The target was the bacterial ribonuclease VapC.

Target sequence: MKKFVLDCSVSAAWRLKDEHSEKAQVALKALSNAEAIVPSLWAVEMALVAERKGRIKPADAAREVELILKLPIAMAPEDNRTTLEDTRRVGPEHGLSAYDACYLALALRTGLPLATLDKVLTRAARSCGVQLL

Starting antibody Fv, numbered sequentially along each chain: VH: EVQLQESGPSLVKPSQTLSLTCSVTGDLKYYNLWSWIRKFPGNKLEYMGYISYEGNPVYHPSLKSRISITRDTSKNQYYLQLNSVTTEDTATYYCASQTEKVWGAGTTVTVSS VL: DIVLTQSPATLSVTPGDSVSLSCRASQSIDELLHWYQQKSHESPRLLIKYGEILNSGIPSRFSGSGSGTDFTLSINSVETEDFGMYFCQQLQSFTITFGGGTKLEIK

Predicted structure:
């Protein structure tokens, strides 16, 4: 089964933002025969985006999160020491937030393609030769 | 702080498999992508592919049918195999940490009868 | 594939001269270009990241400029240690490519 690393910016664009994105739709279509891999912080980020939407449209936000959770999205195996080291080393090198650094570190560790709408994360991934979806 | 050194035969006959070893020492960051690049006579550089720490390779499409990149983490070694070589595969072969942008010194391989 | 064309192929200068090396991409690569130096019998050394950012430990006489398709590496007051080969590398495409190089040599 094919796998790719999924950044919150992509999964949020599927149902939690009013923004259309062709890149986000490519990643959504890829889930028909692939599995998305995320760091554990992905769930926290999705919750923050959903909370923001929920303050405006509570019923829609809850429904949208539930639809996203039915997709083939799996948490990558992680240990706290490795995650801390990756974030600490990768983030400053590429000017990334701790959140973005986790996604890039996961893509680097696995060698998997990365799906993201974030321009800074996109640039960092290209600098490292990580395939973008 | 990462140091890379290529090793392997300097001469390979046509139709054989070229096998090279990259030995890595120093601060081994497991988020590194370890790549192979070659420089042809005339100084043209060609990117060949990489392998991740977890052992997942990615290859340049033009080489995909002939190339294999593998690793042995217990030895801190990364390997290049290039099958069915011809004289056009004569080059200096480099291994590199793609994420740290650090290269080995290279090893020259001549493909000749 | 994105073709990088470097010019001139050879640049002969006297120490103290200031020089500019060109790298042109066959299509826009935004600022996703790196410059490397390679001296004889040495591994390539990263000089400039993203077209213009000086890599740590590189002397300030080196600078980079450009974006899109046209990029320039400049060396202000060339020193004897600067002679060697200079390559550009693009990272816009998953198929990473390199320029053909410019040889900087003593006049």
């Amino acid at each position: 089964m094919k796998k790719f690393v999924l950044d919150c910016s992509v999964s949020a664009a599927w149902r939690l933002k009013d923004e259309h994105s062709e890149k986000a739709q490519v990643a959504l279509k890829a889930l028909s025969n692939a599995e998305a891999i995320v760091p554990s912080l992905w769930a926290v980020e999705m919750a923050l985006v959903a909370e923001r939407k929920g303050r405006i449209k509570p019923a829609d936000a809850a429904r949208e999160v539930e639809l996203i959770l039915k997709l083939p999205i799996a948490m990558a195996p992680e240990d706290n020491r490795t995650t801390l080291e990756d974030t600490r080393r990768v983030g400053p090198e590429h000017g990334l937030s701790a959140y973005d650094a986790c996604y890039l570190a996961l893509a680097l560790r696995t060698g998997l393609p990365l799906a993201t709408l974030d321009k800074v994360l996109t640039r960092a991934a290209r600098s490292c030769g990580v395939q973008l979806l | 702080e990462v140091q890379l050194q290529e090793s392997g035969p300097s001469l390979v006959k046509p139709s054989q498999t070229l096998s090279l070893t990259c030995s890595v020492t120093g601060d081994l960051k497991y988020y590194n992508l370890w790549s192979w690049i070659r420089k042809f006579p005339g100084n043209k550089l060609e990117y060949m592919g990489y392998i991740s720490y977890e052992g997942n390779p990615v290859y340049h499409p033009s080489l995909k049918s002939r190339i294999s990149i593998t690793r042995d983490t217990s030895k801190n070694q990364y390997y290049l195999q290039l099958n069915s070589v011809t004289t056009e595969d004569t080059a200096t072969y480099y291994c590199a940490s793609q994420t740290e942008k650090v290269w080995g010194a290279g090893t020259t391989v001549t493909v000749s009868s | 594939d994105i073709v990088l064309t470097q010019s001139p192929a050879t640049l002969s200068v006297t120490p103290g001269d200031s020089v500019s090396l060109s790298c042109r991409a066959s299509q826009s690569i935004d600022e996703l270009l790196h410059w490397y130096q390679q001296k004889s019998h040495e591994s390539p050394r990263l000089l400039i990241k993203y077209g213009e950012i000086l890599n740590s430990g590189i002397p300030s006489r080196f600078s980079g400029s450009g974006s899109g398709t046209d990029f320039t590496l400049s060396i202000n007051s060339v020193e004897t240690e600067d002679f060697g080969m200079y390559f550009c590398q693009q990272l816009q495409s998953f198929t990473i490519t390199f320029g053909g190089g410019t040889k900087l040599e003593i006049k």

All structures and binding effects described here were computed rather than measured.

## Trial 1: VH L33A

VH Leu33, in CDR-H1, rested against Leu108 of the target. Relative to the starting design, L33A was predicted to bind worse. The variant could not be placed on the target with confidence. Alanine was probably too short to preserve the hydrophobic contact between the leucines.

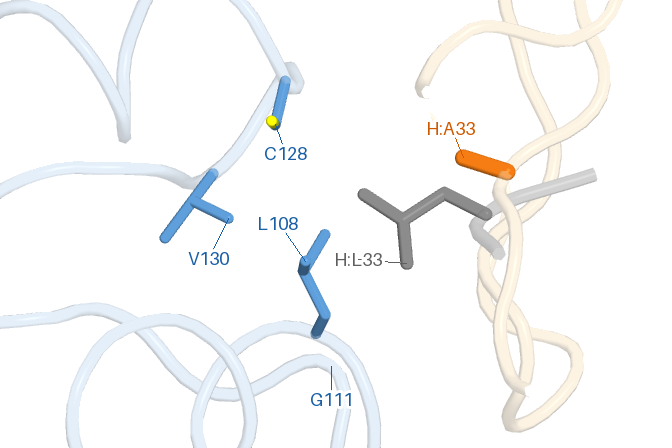
VH L33A near target Leu108, Cys128 and Val130, with the old side chain in gray, the new one in orange and target residues in blue. In every panel, a dashed line is a polar contact in that particular model; only those that persist from model to model count as bonds in the text.

## Trial 2: VL F94R

The ring of VL Phe94, in CDR-L3, lay against Gln131 in a target loop. Introducing F94R gave looser predicted binding, and no reliable complex emerged. A flexible, charged side chain may have been a poor substitute for the flat aromatic surface.

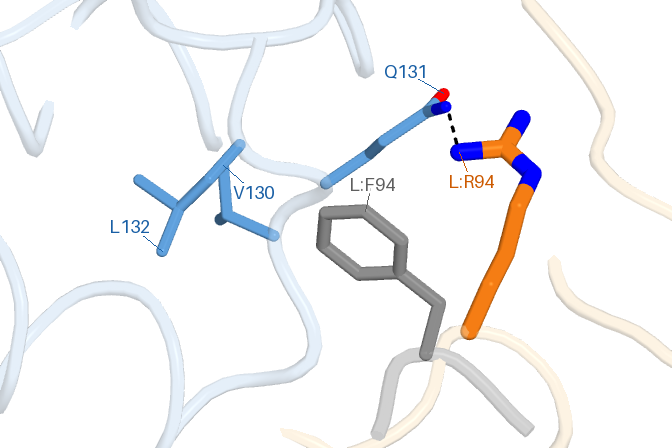
VL F94R beside target Val130, Gln131 and Leu132.

## Trial 3: VH K101T and VL Q92Y

VH Lys101, in CDR-H3, formed hydrogen bonds with the backbone and side chain of target Ser127, while VL Gln92, in CDR-L3, only grazed target Arg126. K101T/Q92Y weakened the modelled interaction and left the binding mode uncertain. Threonine may have lacked the reach to bond with Ser127, although the effects of the two mutations could not be separated.

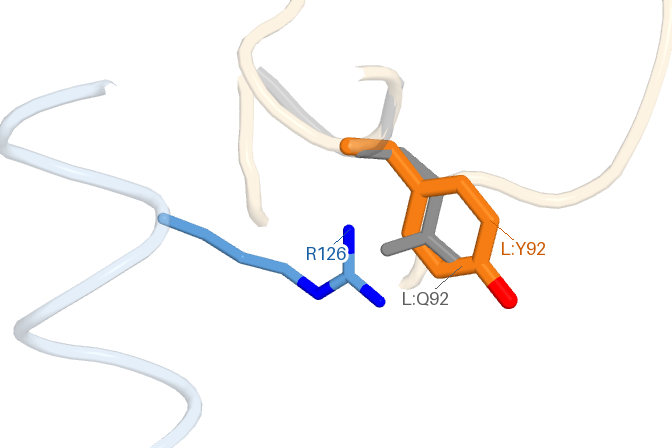
VL Q92Y near target Arg126, with the variant superimposed on the earlier design's pose.

## Trial 4: VL F94L

The contact between VL Phe94 and target Gln131 was next tested with leucine. The F94L variant was expected to bind less tightly than the starting design, and it had no dependable placement. Since neither arginine nor the hydrophobic leucine could stand in for phenylalanine, the size and flatness of the ring probably mattered.

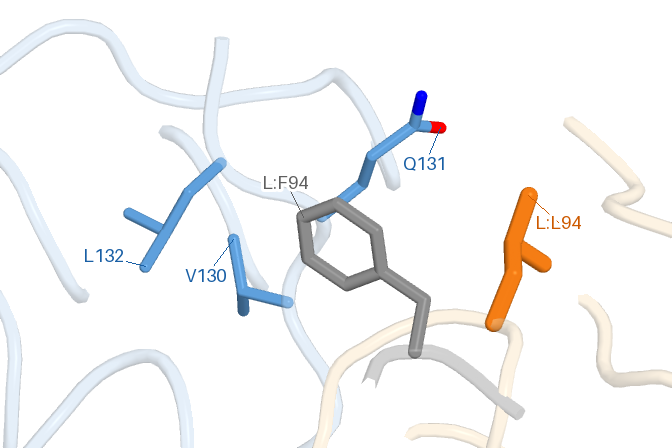
VL F94L beside target Val130, Gln131 and Leu132.

## Trial 5: VH S52H

VH Ser52, in CDR-H2, sat against target Thr110 and formed a hydrogen bond with its backbone. As a result of S52H, predicted affinity decreased. The complex was too uncertain to assign new contacts, but an imidazole ring was plausibly too bulky for so close an approach to the main chain.

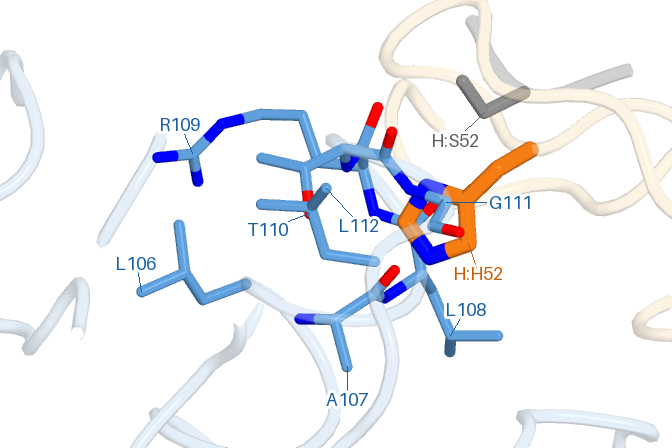
VH S52H near target Leu106 to Leu112, with the variant superimposed on the earlier design's pose.

## Trial 6: VH T99E

VH Thr99, in CDR-H3, touched target Leu108 and Cys128. Compared with the starting design, T99E was predicted to bind worse, and its position on the target was unresolved. Glutamate would have brought a charge to a largely nonpolar patch, where the cost of shedding water was probably not repaid.

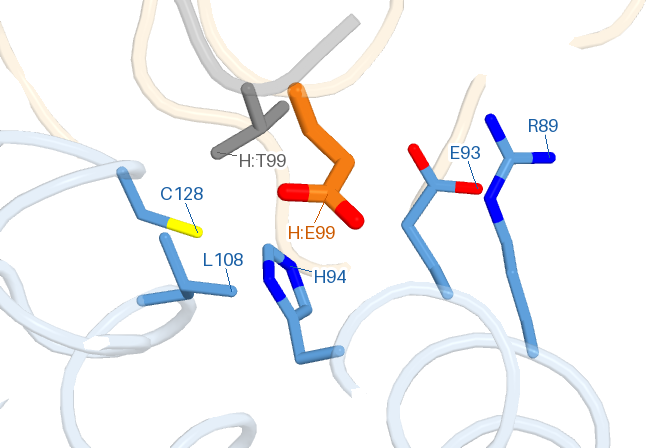
VH T99E among target Arg89, Glu93, His94, Leu108 and Cys128.

## Trial 7: VH Y30K

VH Tyr30, in CDR-H1, lay against target Thr82 and Arg109. With Y30K introduced, the modelled binding became tighter, and this variant became the best design so far.

Lys30 kept the contact with Arg109 but not with Thr82, and VH Gln98 no longer packed against target Cys128. These losses did not explain the gain. A positive charge may have suited the nearby target Glu85 and Asp86, and later models did show a salt bridge from Lys30 to Glu85.

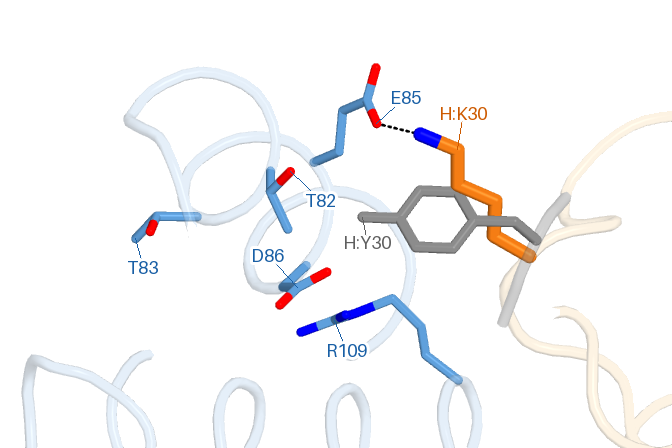
VH Y30K near target Thr82, Glu85, Asp86 and Arg109.

## Trial 8: VH N32D/Q98M/E100R

VH Asn32, in CDR-H1, only brushed target Leu108. In CDR-H3, Gln98 formed hydrogen bonds with the backbone of target Cys128 and Gly129, and Glu100 had no persistent contact. N32D/Q98M/E100R strengthened the predicted interaction, and all three mutations were carried forward with Y30K.

Asp32 remained marginal, Met98 packed against Cys128, and Arg100 lightly touched target Glu93. VH Leu33 gained contacts with target Gly129 and Val130, and VL Gln92 gained a hydrogen bond from its backbone to target Arg126, while VH Asp27 lost its salt bridge to target Arg89. Better nonpolar packing and a more suitable charge near Glu93 may both have helped, but no single mutation could be credited.

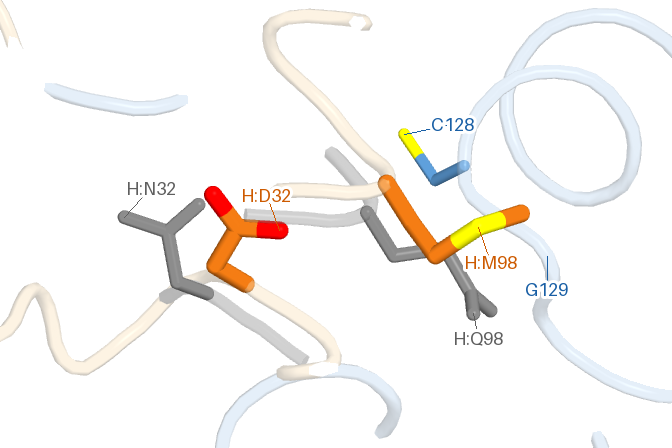
VH Q98M and N32D, shown with target Cys128 and Gly129.

## Trial 9: VL I53E/Q92Y

VL Ile53, in CDR-L2, had no lasting contact with the target. VL Gln92 by now lay against target Arg126 and bonded to it through both backbone and side chain. The I53E/Q92Y variant was expected to bind more tightly than the best design so far, and it took that design's place.

Tyr92 kept the backbone hydrogen bond and the packing, an arrangement that could suit an aromatic ring beside an arginine. Glu53 made no stable contact at this stage, although its charge may have complemented nearby target Arg123. Their contributions were not isolated, but the result hinted that trial 3 had suffered from K101T or from its different background.

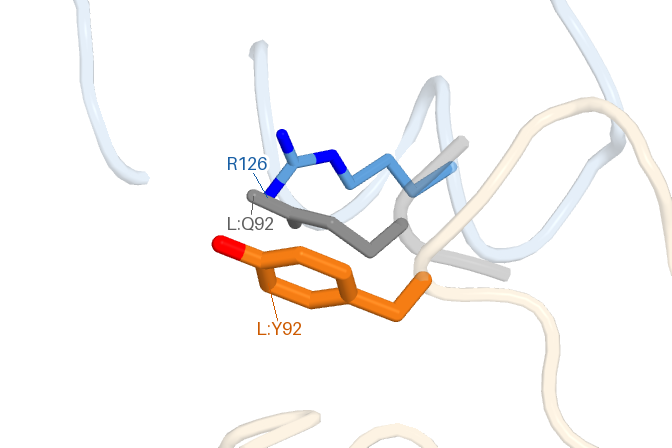
VL Q92Y beside target Arg126.

## Trial 10: VL E31I

VL Glu31, in CDR-L1, formed a salt bridge with Arg123 on a target helix. Computed affinity fell as a result of E31I. Ile31 still touched Arg123, and VH Tyr31 gained a contact with target Leu108, but nonpolar packing apparently did not make up for the lost charge pair.

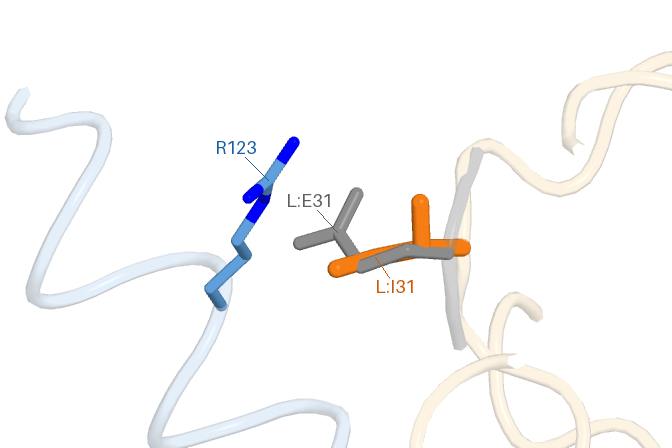
VL E31I beside target Arg123.

## Trial 11: VL E31W

The same salt bridge, from VL Glu31 to target Arg123, was tested with tryptophan. Relative to the best design so far, E31W was predicted to bind worse. Trp31 lay against Arg123, yet even a large aromatic surface did not compensate. Together with the isoleucine result, this suggested that the position depended on negative charge, and Glu31 was retained.

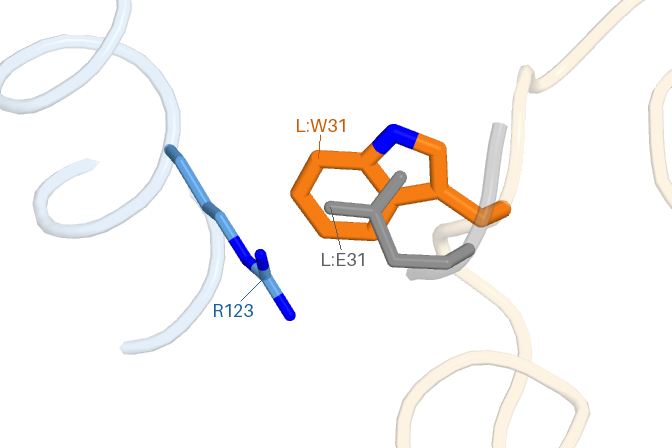
VL E31W beside target Arg123.

## Trial 12: VL Y50F

VL Tyr50, in CDR-L2, packed against target Arg123 and Ser127 and formed a hydrogen bond with the serine. Introducing Y50F left predicted binding about the same. Phe50 kept the packing without the hydrogen bond, implying that the ring contributed more than the hydroxyl group. The best design so far kept its tyrosine.

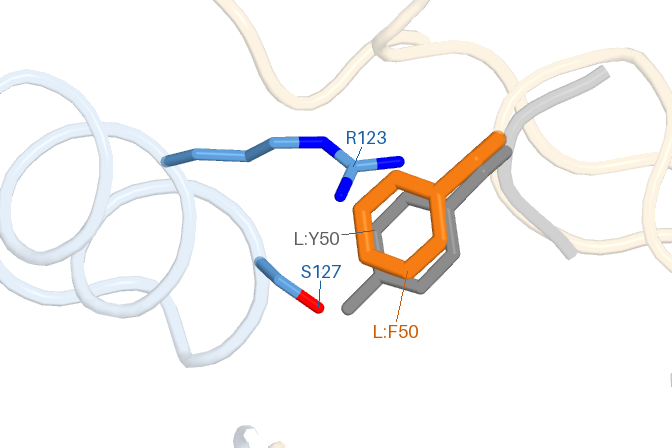
VL Y50F against target Arg123 and Ser127.

## Trial 13: VH L28F/Y31W and VL Y92N

In CDR-H1, VH Leu28 touched target Arg89. VH Tyr31 lay among target Glu85, Asp86, Arg89, Val90, Ala105 and Arg109, forming hydrogen bonds with the side chain and backbone of Asp86. VL Tyr92 rested on target Arg126 and bonded to it through its own backbone. L28F/Y31W/Y92N weakened the modelled interaction and was not kept.

Phe28 and Asn92 both lost steady contact with the target. Trp31 added packing against Leu108 and still bonded to the Asp86 side chain, though not to its backbone, while VH Asp27 regained its salt bridge to Arg89. The lost contacts may have outweighed the gains, but the decline could not be assigned to one mutation.

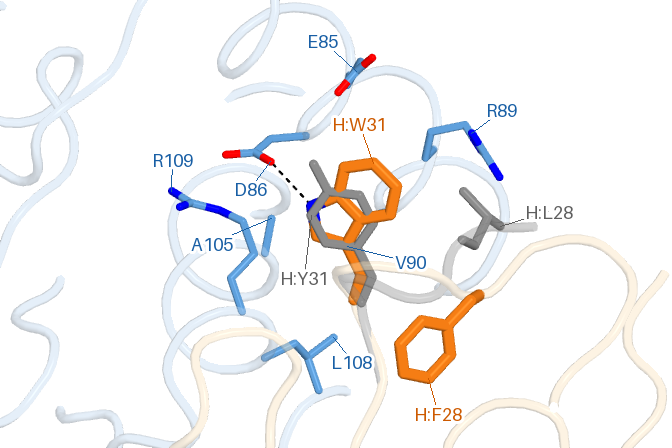
VH Y31W and L28F near target Asp86, Arg89, Val90, Leu108 and Arg109.

## Trial 14: VH T99S

VH Thr99 still spanned target Leu108 and Cys128. Taken alone, T99S was expected to bind less tightly than the best design so far. Ser99 touched only Cys128. VH Tyr31 picked up a contact with Leu108, but a salt bridge between VH Arg100 and target Glu93 disappeared. Considered alongside T99E, this suggested that the site favored a compact, uncharged residue with a methyl group to reach Leu108.

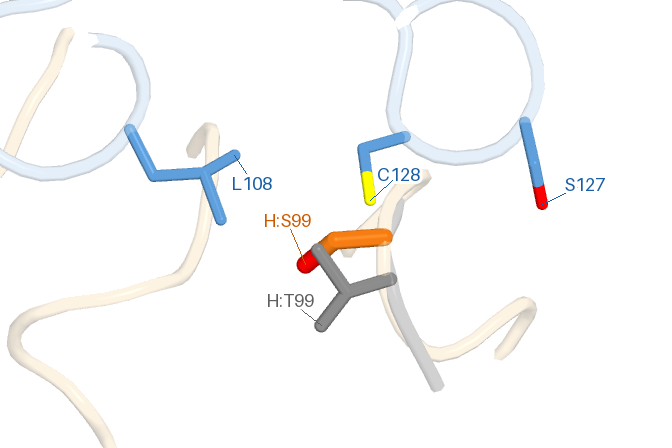
VH T99S near target Leu108, Ser127 and Cys128.

## Trial 15: VH S52D/V58L

In CDR-H2, VH Ser52 was still bonded to the backbone of target Thr110, whereas Val58 made only glancing contact with target Gly111. As a result of S52D/V58L, predicted affinity dropped sharply, and no credible complex was obtained. Aspartate could not normally donate a hydrogen bond as serine did, and would have placed a charge near the target's main chain. That reading agreed with S52H in favoring a small hydroxyl side chain, although Leu58 may also have contributed.

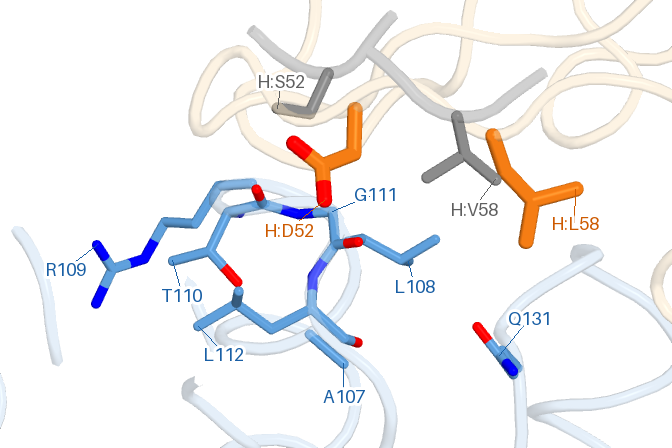
VH S52D and V58L near target Thr110, Gly111 and Gln131, with the variant superimposed on the earlier design's pose.

## Trial 16: VH L33F

VH Leu33 now nestled against target Leu108, Gly129 and Val130. Relative to the best design so far, L33F was predicted to bind far worse, with no trustworthy binding mode. The rigid ring probably crowded the site. Because alanine had also fared poorly, the position seemed to require a hydrophobic side chain of about leucine's size.

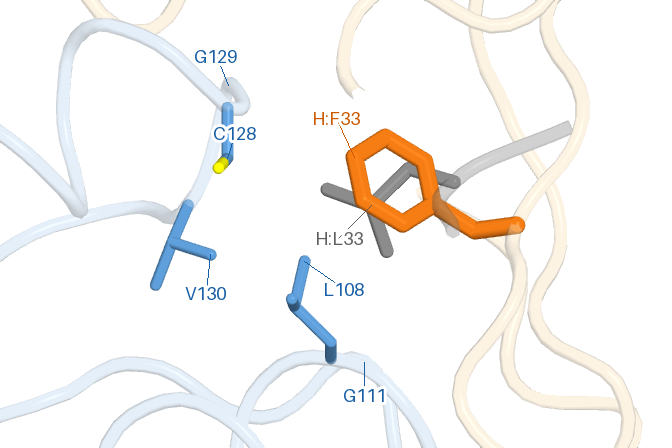
VH L33F near target Leu108, Gly129 and Val130, with the variant superimposed on the earlier design's pose.

## Trial 17: VH Y31Q

VH Tyr31 was hydrogen-bonded to target Asp86 and also touched Glu85, Arg89, Val90, Ala105 and Arg109. Introducing Y31Q gave tighter predicted binding, and the mutation was kept.

Gln31 bonded to the side chain of Asp86 and packed against Asp86, Val90, Ala105, Leu108 and Arg109. The surrounding contacts shifted as well. VH Asp27 regained its salt bridge to target Arg89, while VH Lys29 came to rest on Arg89 and paired with target Glu93. In exchange, VH Leu28 left Arg89, VH Lys30 lost its salt bridge to Glu85, and VH Leu33 left Gly129. The slimmer glutamine may have preserved a polar anchor while letting CDR-H1 settle more favorably against the charged helix.

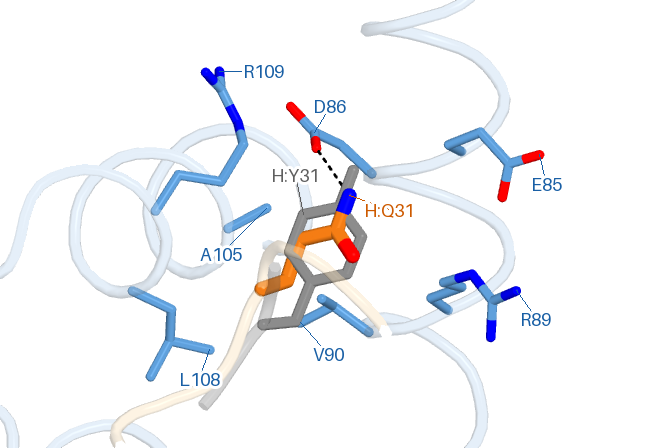
VH Y31Q among target Asp86, Arg89, Val90, Ala105, Leu108 and Arg109.

## The resulting design

The best design overall carried VH Y30K/Y31Q/N32D/Q98M/E100R and VL I53E/Q92Y. It was predicted to bind far better than the starting design, with a confidently modelled interface in which VL Glu53 had joined VL Glu31 in pairing with target Arg123.

Final sequence: VH: EVQLQESGPSLVKPSQTLSLTCSVTGDLKKQDLWSWIRKFPGNKLEYMGYISYEGNPVYHPSLKSRISITRDTSKNQYYLQLNSVTTEDTATYYCASMTRKVWGAGTTVTVSS VL: DIVLTQSPATLSVTPGDSVSLSCRASQSIDELLHWYQQKSHESPRLLIKYGEELNSGIPSRFSGSGSGTDFTLSINSVETEDFGMYFCQQLYSFTITFGGGTKLEIK

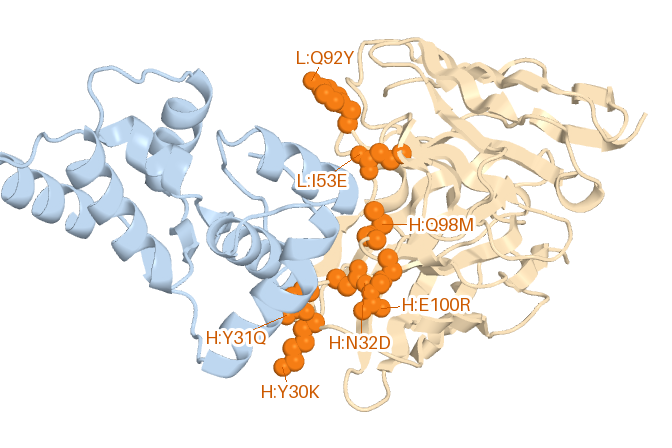
The whole final complex, with the target in pale blue, the binder in pale orange and side chains that differ from the start as orange spheres.

## What the predictions favored

The predictions favored closely fitted, uncharged side chains over target Leu108, Cys128 and Val130. Leucine suited VH 33 and threonine VH 99, with methionine at VH 98 supported only in combination. Beside this patch, the backbone of target Thr110 was best met by the small serine at VH 52, and the backbone of Ser127 was held by VH Lys101.

Around that core, the models favored polar and charged partners. VH Gln31 bonded to target Asp86, and lysine was preferred to tyrosine at VH 30. VH Asp27, Lys29 and Glu54 paired with target Arg89, Glu93 and Arg109, respectively, although these residues were never varied. Target Arg123 called for an acidic residue at VL 31. Aromatic rings suited VL 94 against Gln131, VL 50 against Arg123 and Ser127, where the hydroxyl was dispensable, and, less certainly, VL 92 against Arg126.

The changes to avoid, on these predictions, were shrinking or enlarging VH Leu33, trimming or charging VH Thr99, adding bulk or probably charge at VH 52, removing the ring at VL 94, and exchanging the salt bridge at VL 31 for hydrophobic contact.